The binder, a nanobody, covered a surface of helices and neighbouring loops on an arsenate reductase family protein from Lactococcus. Two tyrosines and several aliphatic side chains formed its hydrophobic core, with charged residues around them.

Here is the target: MIDIYYRNGCTSSKKVLEYFERYGIAYHTHQVKQMTREKIYRALYLTDNGFDDLIKHNGNEQNEYHKEALNNMTVSSAIHYLQLHTEMIKTPIVISESQLLVGYNEEEIRQFIPRVKRSFIE

And here is the starting nanobody: QLQLVESGGGLVQAGGSLRLSCTASGSPFLIGWFRQGPGKEREFVAYIVTSEGITYYADSVKGRFTISRDNAKNTLYLQMNSLKSEDTAVYYCAAWDSPSARYRVWGKGTRVTVSS

The predicted pose of the binder on its target:
């Protein structure tokens, strides 16, 4: 099962959804504010750089405040904090049991194409 | 600083079983296993959220592998049953330490070879 956590008005989220529709990839969508503690744990475990891969890095004053708060927390507290402040989460988050993509990336999104189709395309 | 030491790898015939161990020098929050097979990218196997006891498994190992933890020994186990040749890989213990939540810590790995 592939879950896509999106935000209204997010161009990268739209690109991912259009890609999945184009290739007939099954998925369920959720607004990012619905992201559960369990999904944050899985995303964190699958990332290479931890919370830095999951959060926005723009110069927005609110996001910078949240980043400073996170730097002083334990992992458990940081996960709870993200659930309270989902505006800081980078979208889309595309996640399965073993795969993660945060944002739109034309090369990495190919990991979600079914193996049968990938073998044919290769 | 959190350090992870794996053990228990070896050669085993298909259909057999093997138990991997990972001893941690600290109290990690999120600890589990990745593996990297010949010519493949490293992939997730299983992990535990230690404070909650919640476990997660990759589809490819679900029902065959069991992850568990002995808190008294600060040791993580991966019981691997019904082994297949595609389970051949270097298995890595990996953890997110509470004081260093921003960076994942890796062990050096232990090799598992499943012969047919």
């Amino acid at each position: 099962m592939i879950d896509i956590y999106y935000r209204n008005g997010c161009t990268s989220s739209k690109k991912v959804l259009e890609y999945f529709e184009r290739y007939g990839i099954a998925y369920h969508t959720h607004q990012v504010k619905q992201m559960t503690r369990e999904k944050i744990y899985r995303a964190l475990y699958l990332t290479d750089n931890g919370f830095d891969d999951l959060i926005k890095h723009n110069g927005n004053e609110q996001n910078e405040y949240h980043k400073e708060a996170l730097n002083n927390m334990t992992v458990s507290s940081a996960i709870h904090y993200l659930q309270l402040h989902t505006e800081m989460i980078k979208t889309p988050i595309v996640i399965s049991e073993s795969q993660l993509l945060v944002g739109y990336n034309e090369e990495e999104i190919r990991q979600f194409i079914p193996r049968v189709k990938r073998s044919f395309i290769e | 600083q959190l350090q992870l030491v794996e053990s228990g790898g070896g050669l085993v015939q298909a259909g057999g079983s093997l138990r991997l161990s990972c001893t941690a020098s600290g109290s990690p929050f999120l600890i589990g296993w990745f593996r990297q097979g010949p010519g493949k990218e490293r992939e997730f196997v299983a992990y535990i959220v230690t404070s909650e006891g919640i476990t997660y498994y990759a589809d490819s190992v679900k029902g065959r592998f069991t992850i568990s933890r002995d808190n008294a020994k600060n040791t993580l186990y991966l019981q691997m049953n019904s082994l297949k040749s595609e389970d051949t890989a270097v298995y890595y213990c990996a953890a997110w330490d509470s004081p260093s939540a921003r960076y994942r810590v890796w062990g050096k790995g232990t090799r598992v070879t499943v012969s047919s």

Numbering runs sequentially along each chain, without an antibody scheme. Nothing was measured at the bench; structures and outcomes alike were computed.

At the start, binder Phe29 lay against target Tyr41, Val75, Ser76 and Ile79, while binder Leu30, Phe34, Phe44 and Tyr47 gathered around target Tyr45.

## Mutant 1

Incorporating F29M/W96K/R102V reduced predicted affinity, and no reliable pose emerged. Binder Trp96 had rested on target Leu44 and Gly50. Removing both it and Phe29 plausibly cost hydrophobic packing.

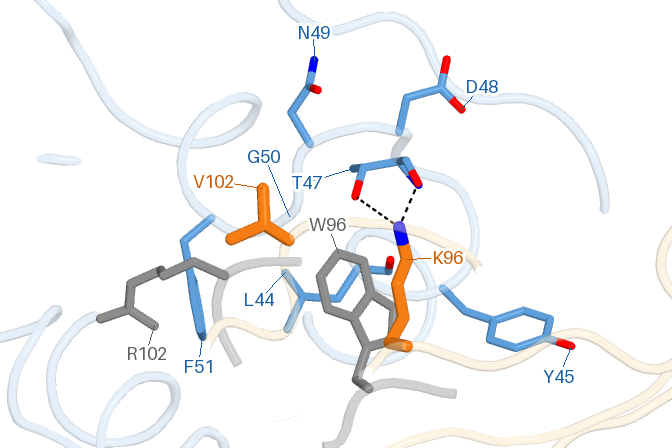
W96K/R102V near target Leu44 and Gly50, with old side chains gray, new ones orange and target residues blue. Here and below, any dashes link polar atoms that lie close in one sampled model; the text goes by what most predictions agree on, which may be fewer bonds.

## Mutant 2

L30V/R104N showed a large loss in computed affinity, with an uncertain pose. Binder Arg104 had paired with target Asp48 and hydrogen-bonded to the target backbone at Tyr45 and Thr47. Short, neutral asparagine probably could not substitute, though shortening binder Leu30 may also have hurt.

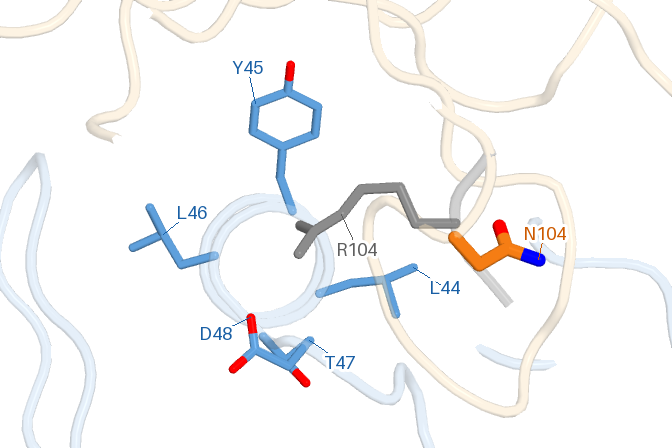
R104N, overlaid on the earlier pose, near target Tyr45, Thr47 and Asp48.

## Mutant 3

By the model's reckoning, E52S/W96I/R102N bound more weakly than the running best. Binder Glu52 had formed a salt bridge with target Arg37 and a hydrogen bond with Tyr41. Losing that charge, or the tryptophan ring, might explain the result, but the new contacts were unresolved.

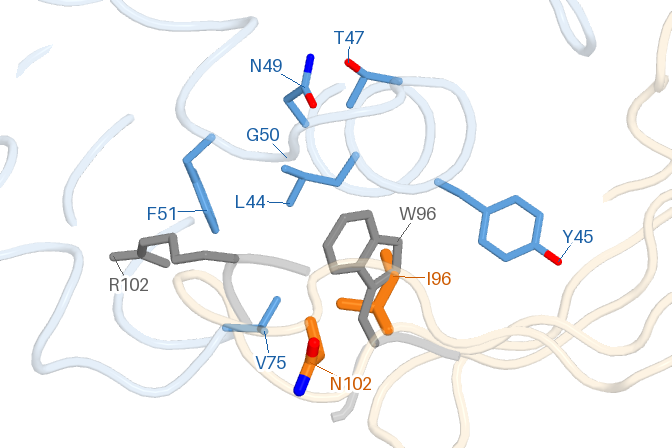
W96I/R102N beside target Leu44, Asn49 and Gly50.

## Mutant 4

The modelled grip of Y47H/S98G/R104K loosened, and its placement was doubtful. Binder Tyr47 had lain against target Arg42 and Tyr45. Histidine offers less surface, and lysine at 104 keeps arginine's charge without its forked hydrogen-bonding group; either could have mattered.

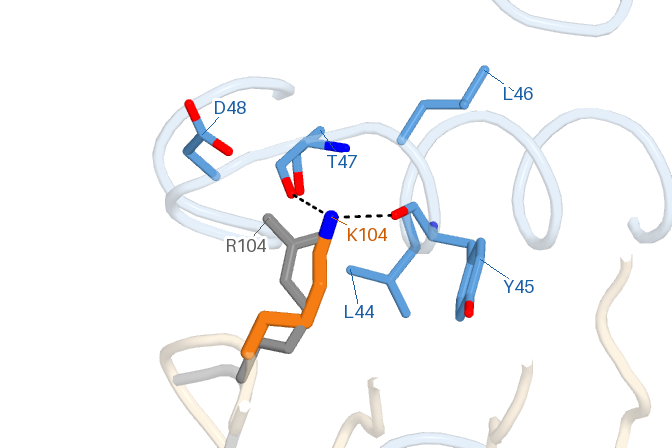
R104K beside target Tyr45, Thr47 and Asp48.

## Mutant 5

Introducing W96A sharply lowered predicted binding and left no dependable pose. This lone edit suggested that a methyl group was too small to replace the ring over target Leu44 and Gly50.

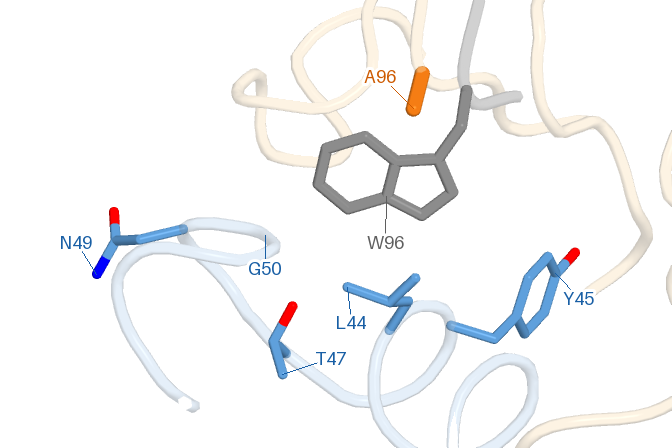
W96A beside target Leu44 and Gly50.

## Mutant 6

With F29W, computed binding held about steady. The larger ring kept target Val75 but exchanged Tyr41, Ser76 and Ile79 for Leu44 and Phe51, apparently an even trade. The starting design remained the running best.

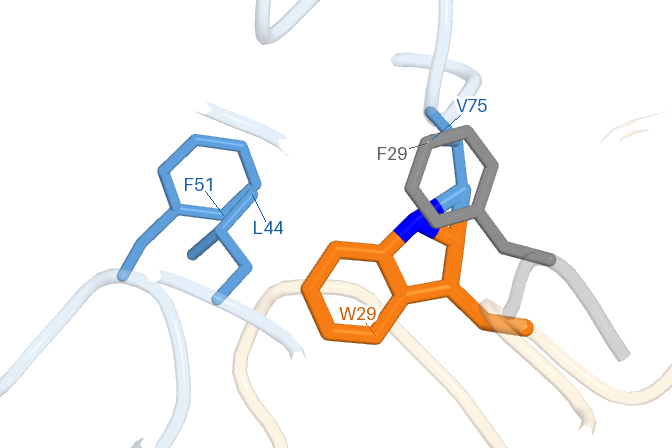
F29W, with the old binder overlaid on the new pose, near target Leu44, Phe51 and Val75.

## Mutant 7

Incorporating D97A/P99D/R102K boosted predicted affinity, and these edits in the third binding loop were carried forward. Binder Arg102 had grazed target Asn49 and Gly50; lysine instead settled against target Asn71. Binder Ala94 and Ser98 gained backbone hydrogen bonds to target Tyr45 and Val75, respectively. A better-seated loop may have outweighed the loss of binder Arg104's salt bridge.

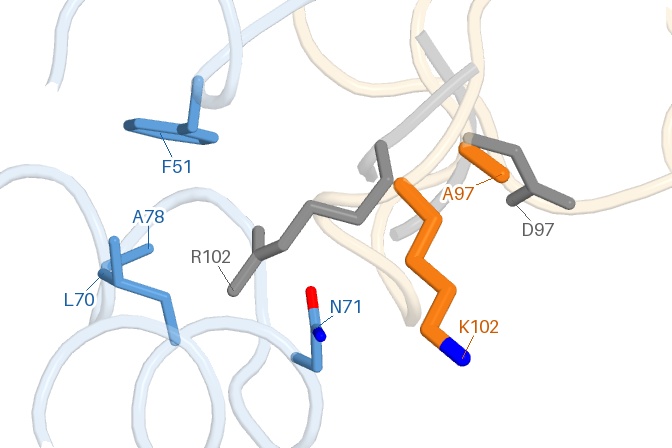
D97A/R102K near target Phe51 and Asn71.

## Mutant 8

T50V/W96R/S100G showed essentially no change in computed affinity and was not kept. Binder Arg96 still touched target Leu44 and hydrogen-bonded to the backbone there and at Thr47, perhaps compensating for the missing ring. The other edited positions made little or no contact.

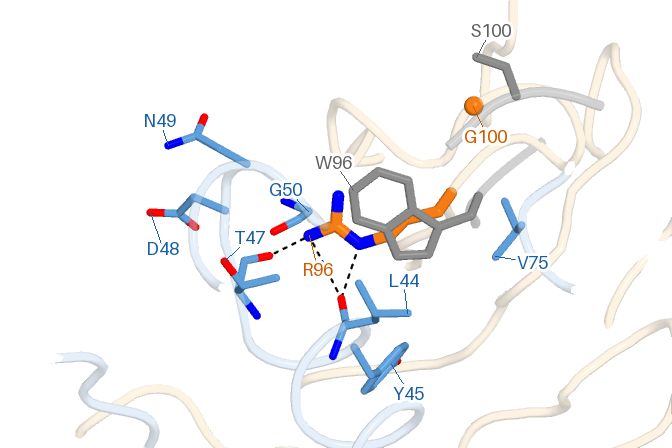
W96R/S100G near target Leu44, Thr47 and Val75.

## Mutant 9

The model judged I31M/E52G a weaker binder than the running best. Glycine gave up binder Glu52's bonds to target Arg37 and Tyr41, the likelier cause, since binder residue 31 only brushed target Tyr45 before and after.

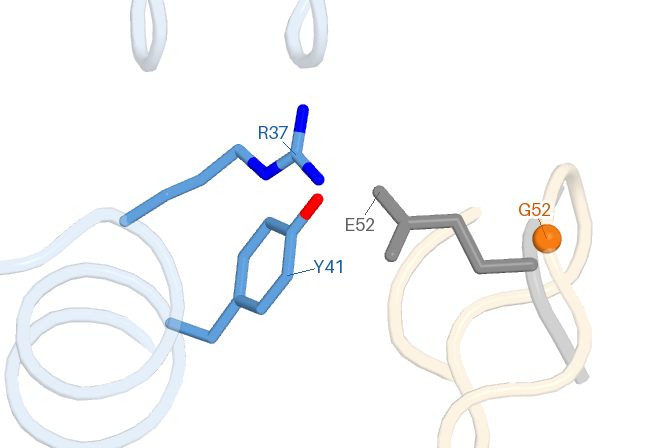
E52G beside target Arg37 and Tyr41.

## Mutant 10

The predicted grip of W96F neither tightened nor loosened appreciably, so the running best stood. Phenylalanine covered target Leu44 and Gly50 as tryptophan had, suggesting that one ring sufficed.

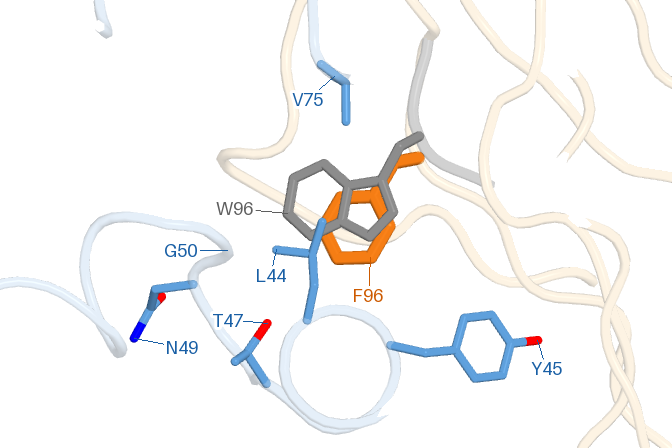
W96F beside target Leu44 and Gly50.

## Mutant 11

Introducing W96V/Y103R greatly raised predicted binding, giving a new running best. Yet binder Val96 only skimmed target Leu44 and Val75, and binder Arg103, replacing an unengaged tyrosine, hardly reached target Asp48 and Asn49.

Nearby, binder Arg104 regained its salt bridge to target Asp48 and added a backbone hydrogen bond, while binder Ala101 bonded to target Phe51's backbone. Perhaps valine let the loop settle while the added positive charge suited the acidic patch; neither edit was tried alone.

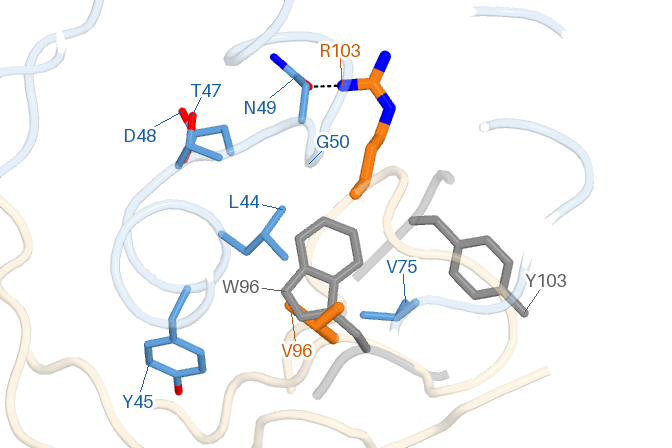
W96V/Y103R near target Leu44, Asp48 and Asn49.

## Mutant 12

With F29I/G32T/E52A, computed binding deteriorated badly, and no trustworthy pose remained. The binder lost Phe29's ring and Glu52's carboxylate, and gained bulk at Gly32, whose backbone had bonded to target Tyr45. Any of these could have contributed.

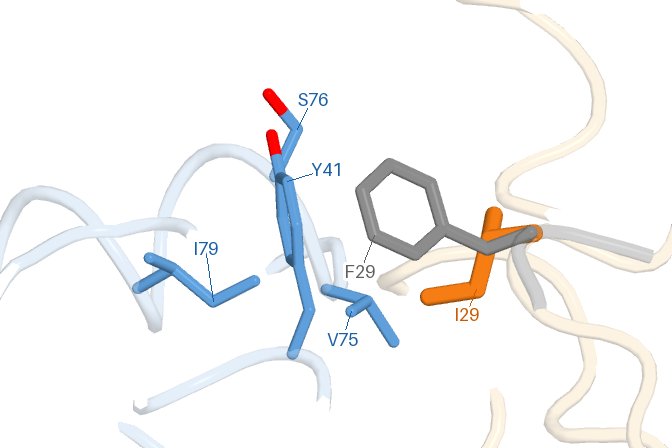
F29I, overlaid on the earlier pose, near target Tyr41, Val75, Ser76 and Ile79.

## Mutant 13

Incorporating S100G alone improved predicted affinity, and the edit was kept. Serine had grazed target Val75; glycine made no lasting contact. Binder Phe44 and Tyr47 gained contacts with target Arg42, while binder Ala101 released target Phe51. Glycine's flexibility may have eased the fit, but its own contacts did not explain the gain.

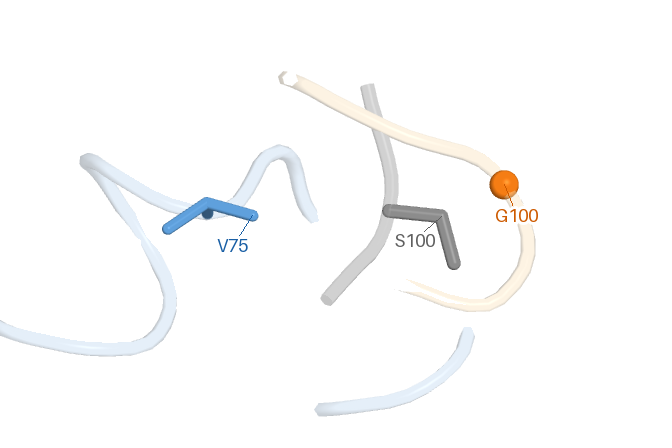
S100G beside target Val75.

## Mutant 14

A94I/K102V/R104Y suffered a large loss in modelled affinity and could not be placed reliably. By now binder Lys102 lay across target Phe51, Thr74 and Val75 and bonded to Met73's backbone. Removing two engaged basic side chains probably hurt, and isoleucine may have crowded target Tyr45.

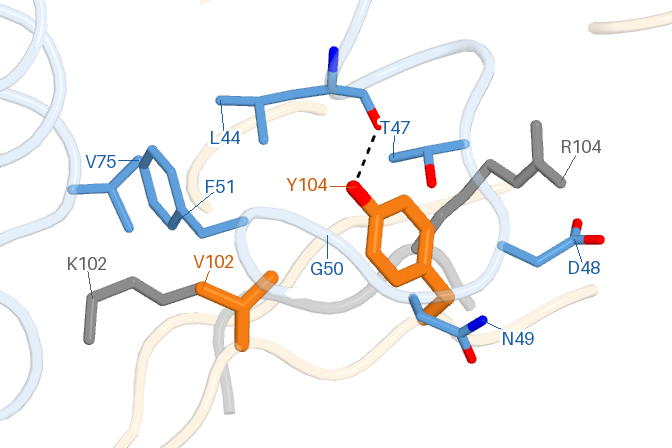
K102V/R104Y near target Asp48, Phe51 and Val75.

## Mutant 15

By the model's estimate, L30N was a far weaker binder than the running best. Leucine had touched both target Tyr41 and Tyr45; asparagine kept only Tyr45. Since the side chains are similar in size, placing a polar amide against this aromatic patch was the likely penalty.

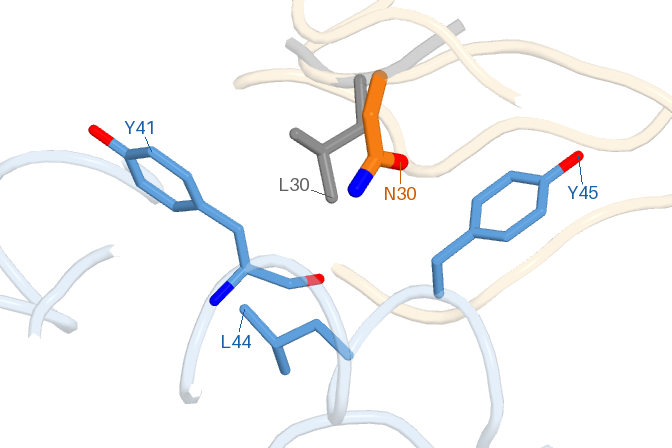
L30N beside target Tyr41, Leu44 and Tyr45.

## Mutant 16

The computed grip of E52G/V96F/K102R slackened. Binder Phe96 added packing on target Leu44, Tyr45 and Gly50, but binder Gly52 abandoned target Arg37 and Tyr41, and binder Arg102 traded lysine's contacts for a bond to target Asn71's backbone. The losses apparently dominated.

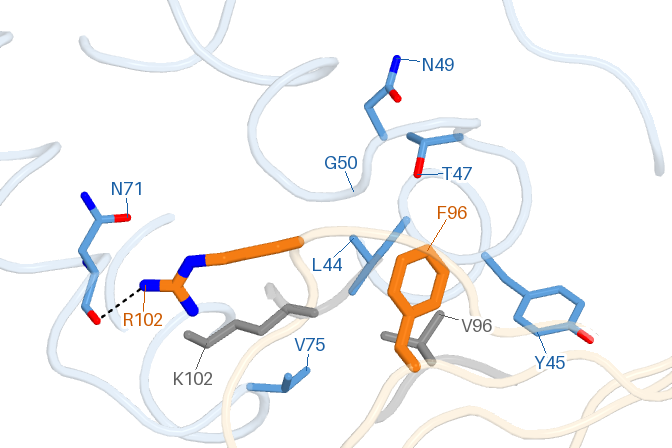
V96F/K102R near target Leu44, Tyr45 and Asn71.

## Mutant 17

Introducing Y56L/K102V/R104W lowered predicted binding steeply, leaving the pose unsettled. Binder Tyr56 had leaned on target Glu38 and Tyr41. Beyond losing that ring, the mutant again lacked the two basic side chains, and tryptophan cannot form a salt bridge with target Asp48, a plausible handicap.

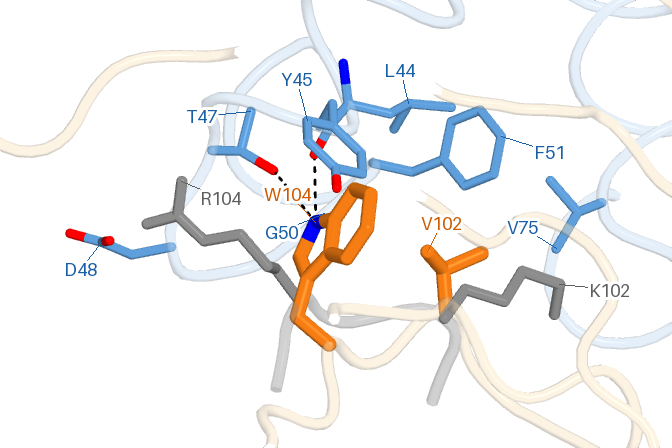
K102V/R104W near target Asp48, Phe51 and Val75.

## Mutant 18

With T50V/E52S/K102N, modelled binding fell below the running best. Binder residue 50 stayed out of contact, while Ser52 lost target Arg37 and Tyr41, and binder Asn102 held only target Phe51. Both shorter, neutral side chains probably lacked the reach or charge of their predecessors.

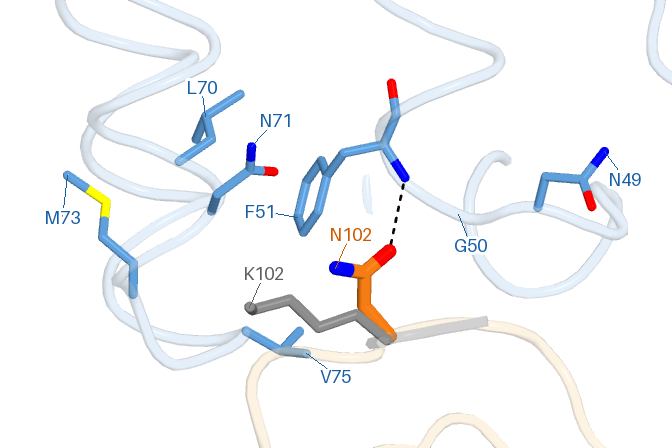
K102N near target Phe51, Met73 and Val75.

## The overall best

Mutant 13 finished best, carrying W96V/D97A/P99D/S100G/R102K/Y103R. It was predicted to bind far better than the start, with a confidently modelled interface.

Here is its sequence: QLQLVESGGGLVQAGGSLRLSCTASGSPFLIGWFRQGPGKEREFVAYIVTSEGITYYADSVKGRFTISRDNAKNTLYLQMNSLKSEDTAVYYCAAVASDGAKRRVWGKGTRVTVSS

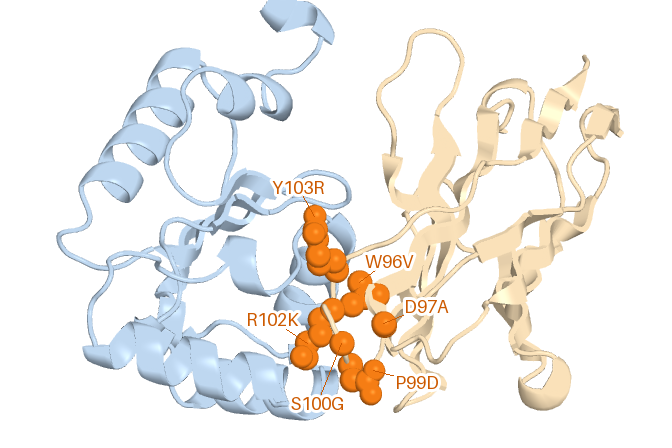
The whole final complex, with the target pale blue, the binder pale orange and side chains differing from the start as orange spheres.

So what did this target want? The predictions favored hydrophobic cover for target Tyr41 and Tyr45, supplied by binder Leu30 and the aromatics Phe29, Phe34, Phe44, Tyr47 and Tyr56. Around that core they favored long, charged side chains: binder Glu52 facing target Arg37, binder Arg104 facing target Asp48, and binder Lys102 reaching target Met73's backbone. Those three were only edited alongside other positions, so their individual importance remained an inference.

Every retained edit lay in the binder's third binding loop, where the predictions favored Val96 together with Arg103, glycine at 100, and Ala97 and Asp99 as companions of Lys102. They argued against polar asparagine at binder position 30, against cutting Trp96 down to alanine, and against combinations that sacrificed Glu52 or Arg104.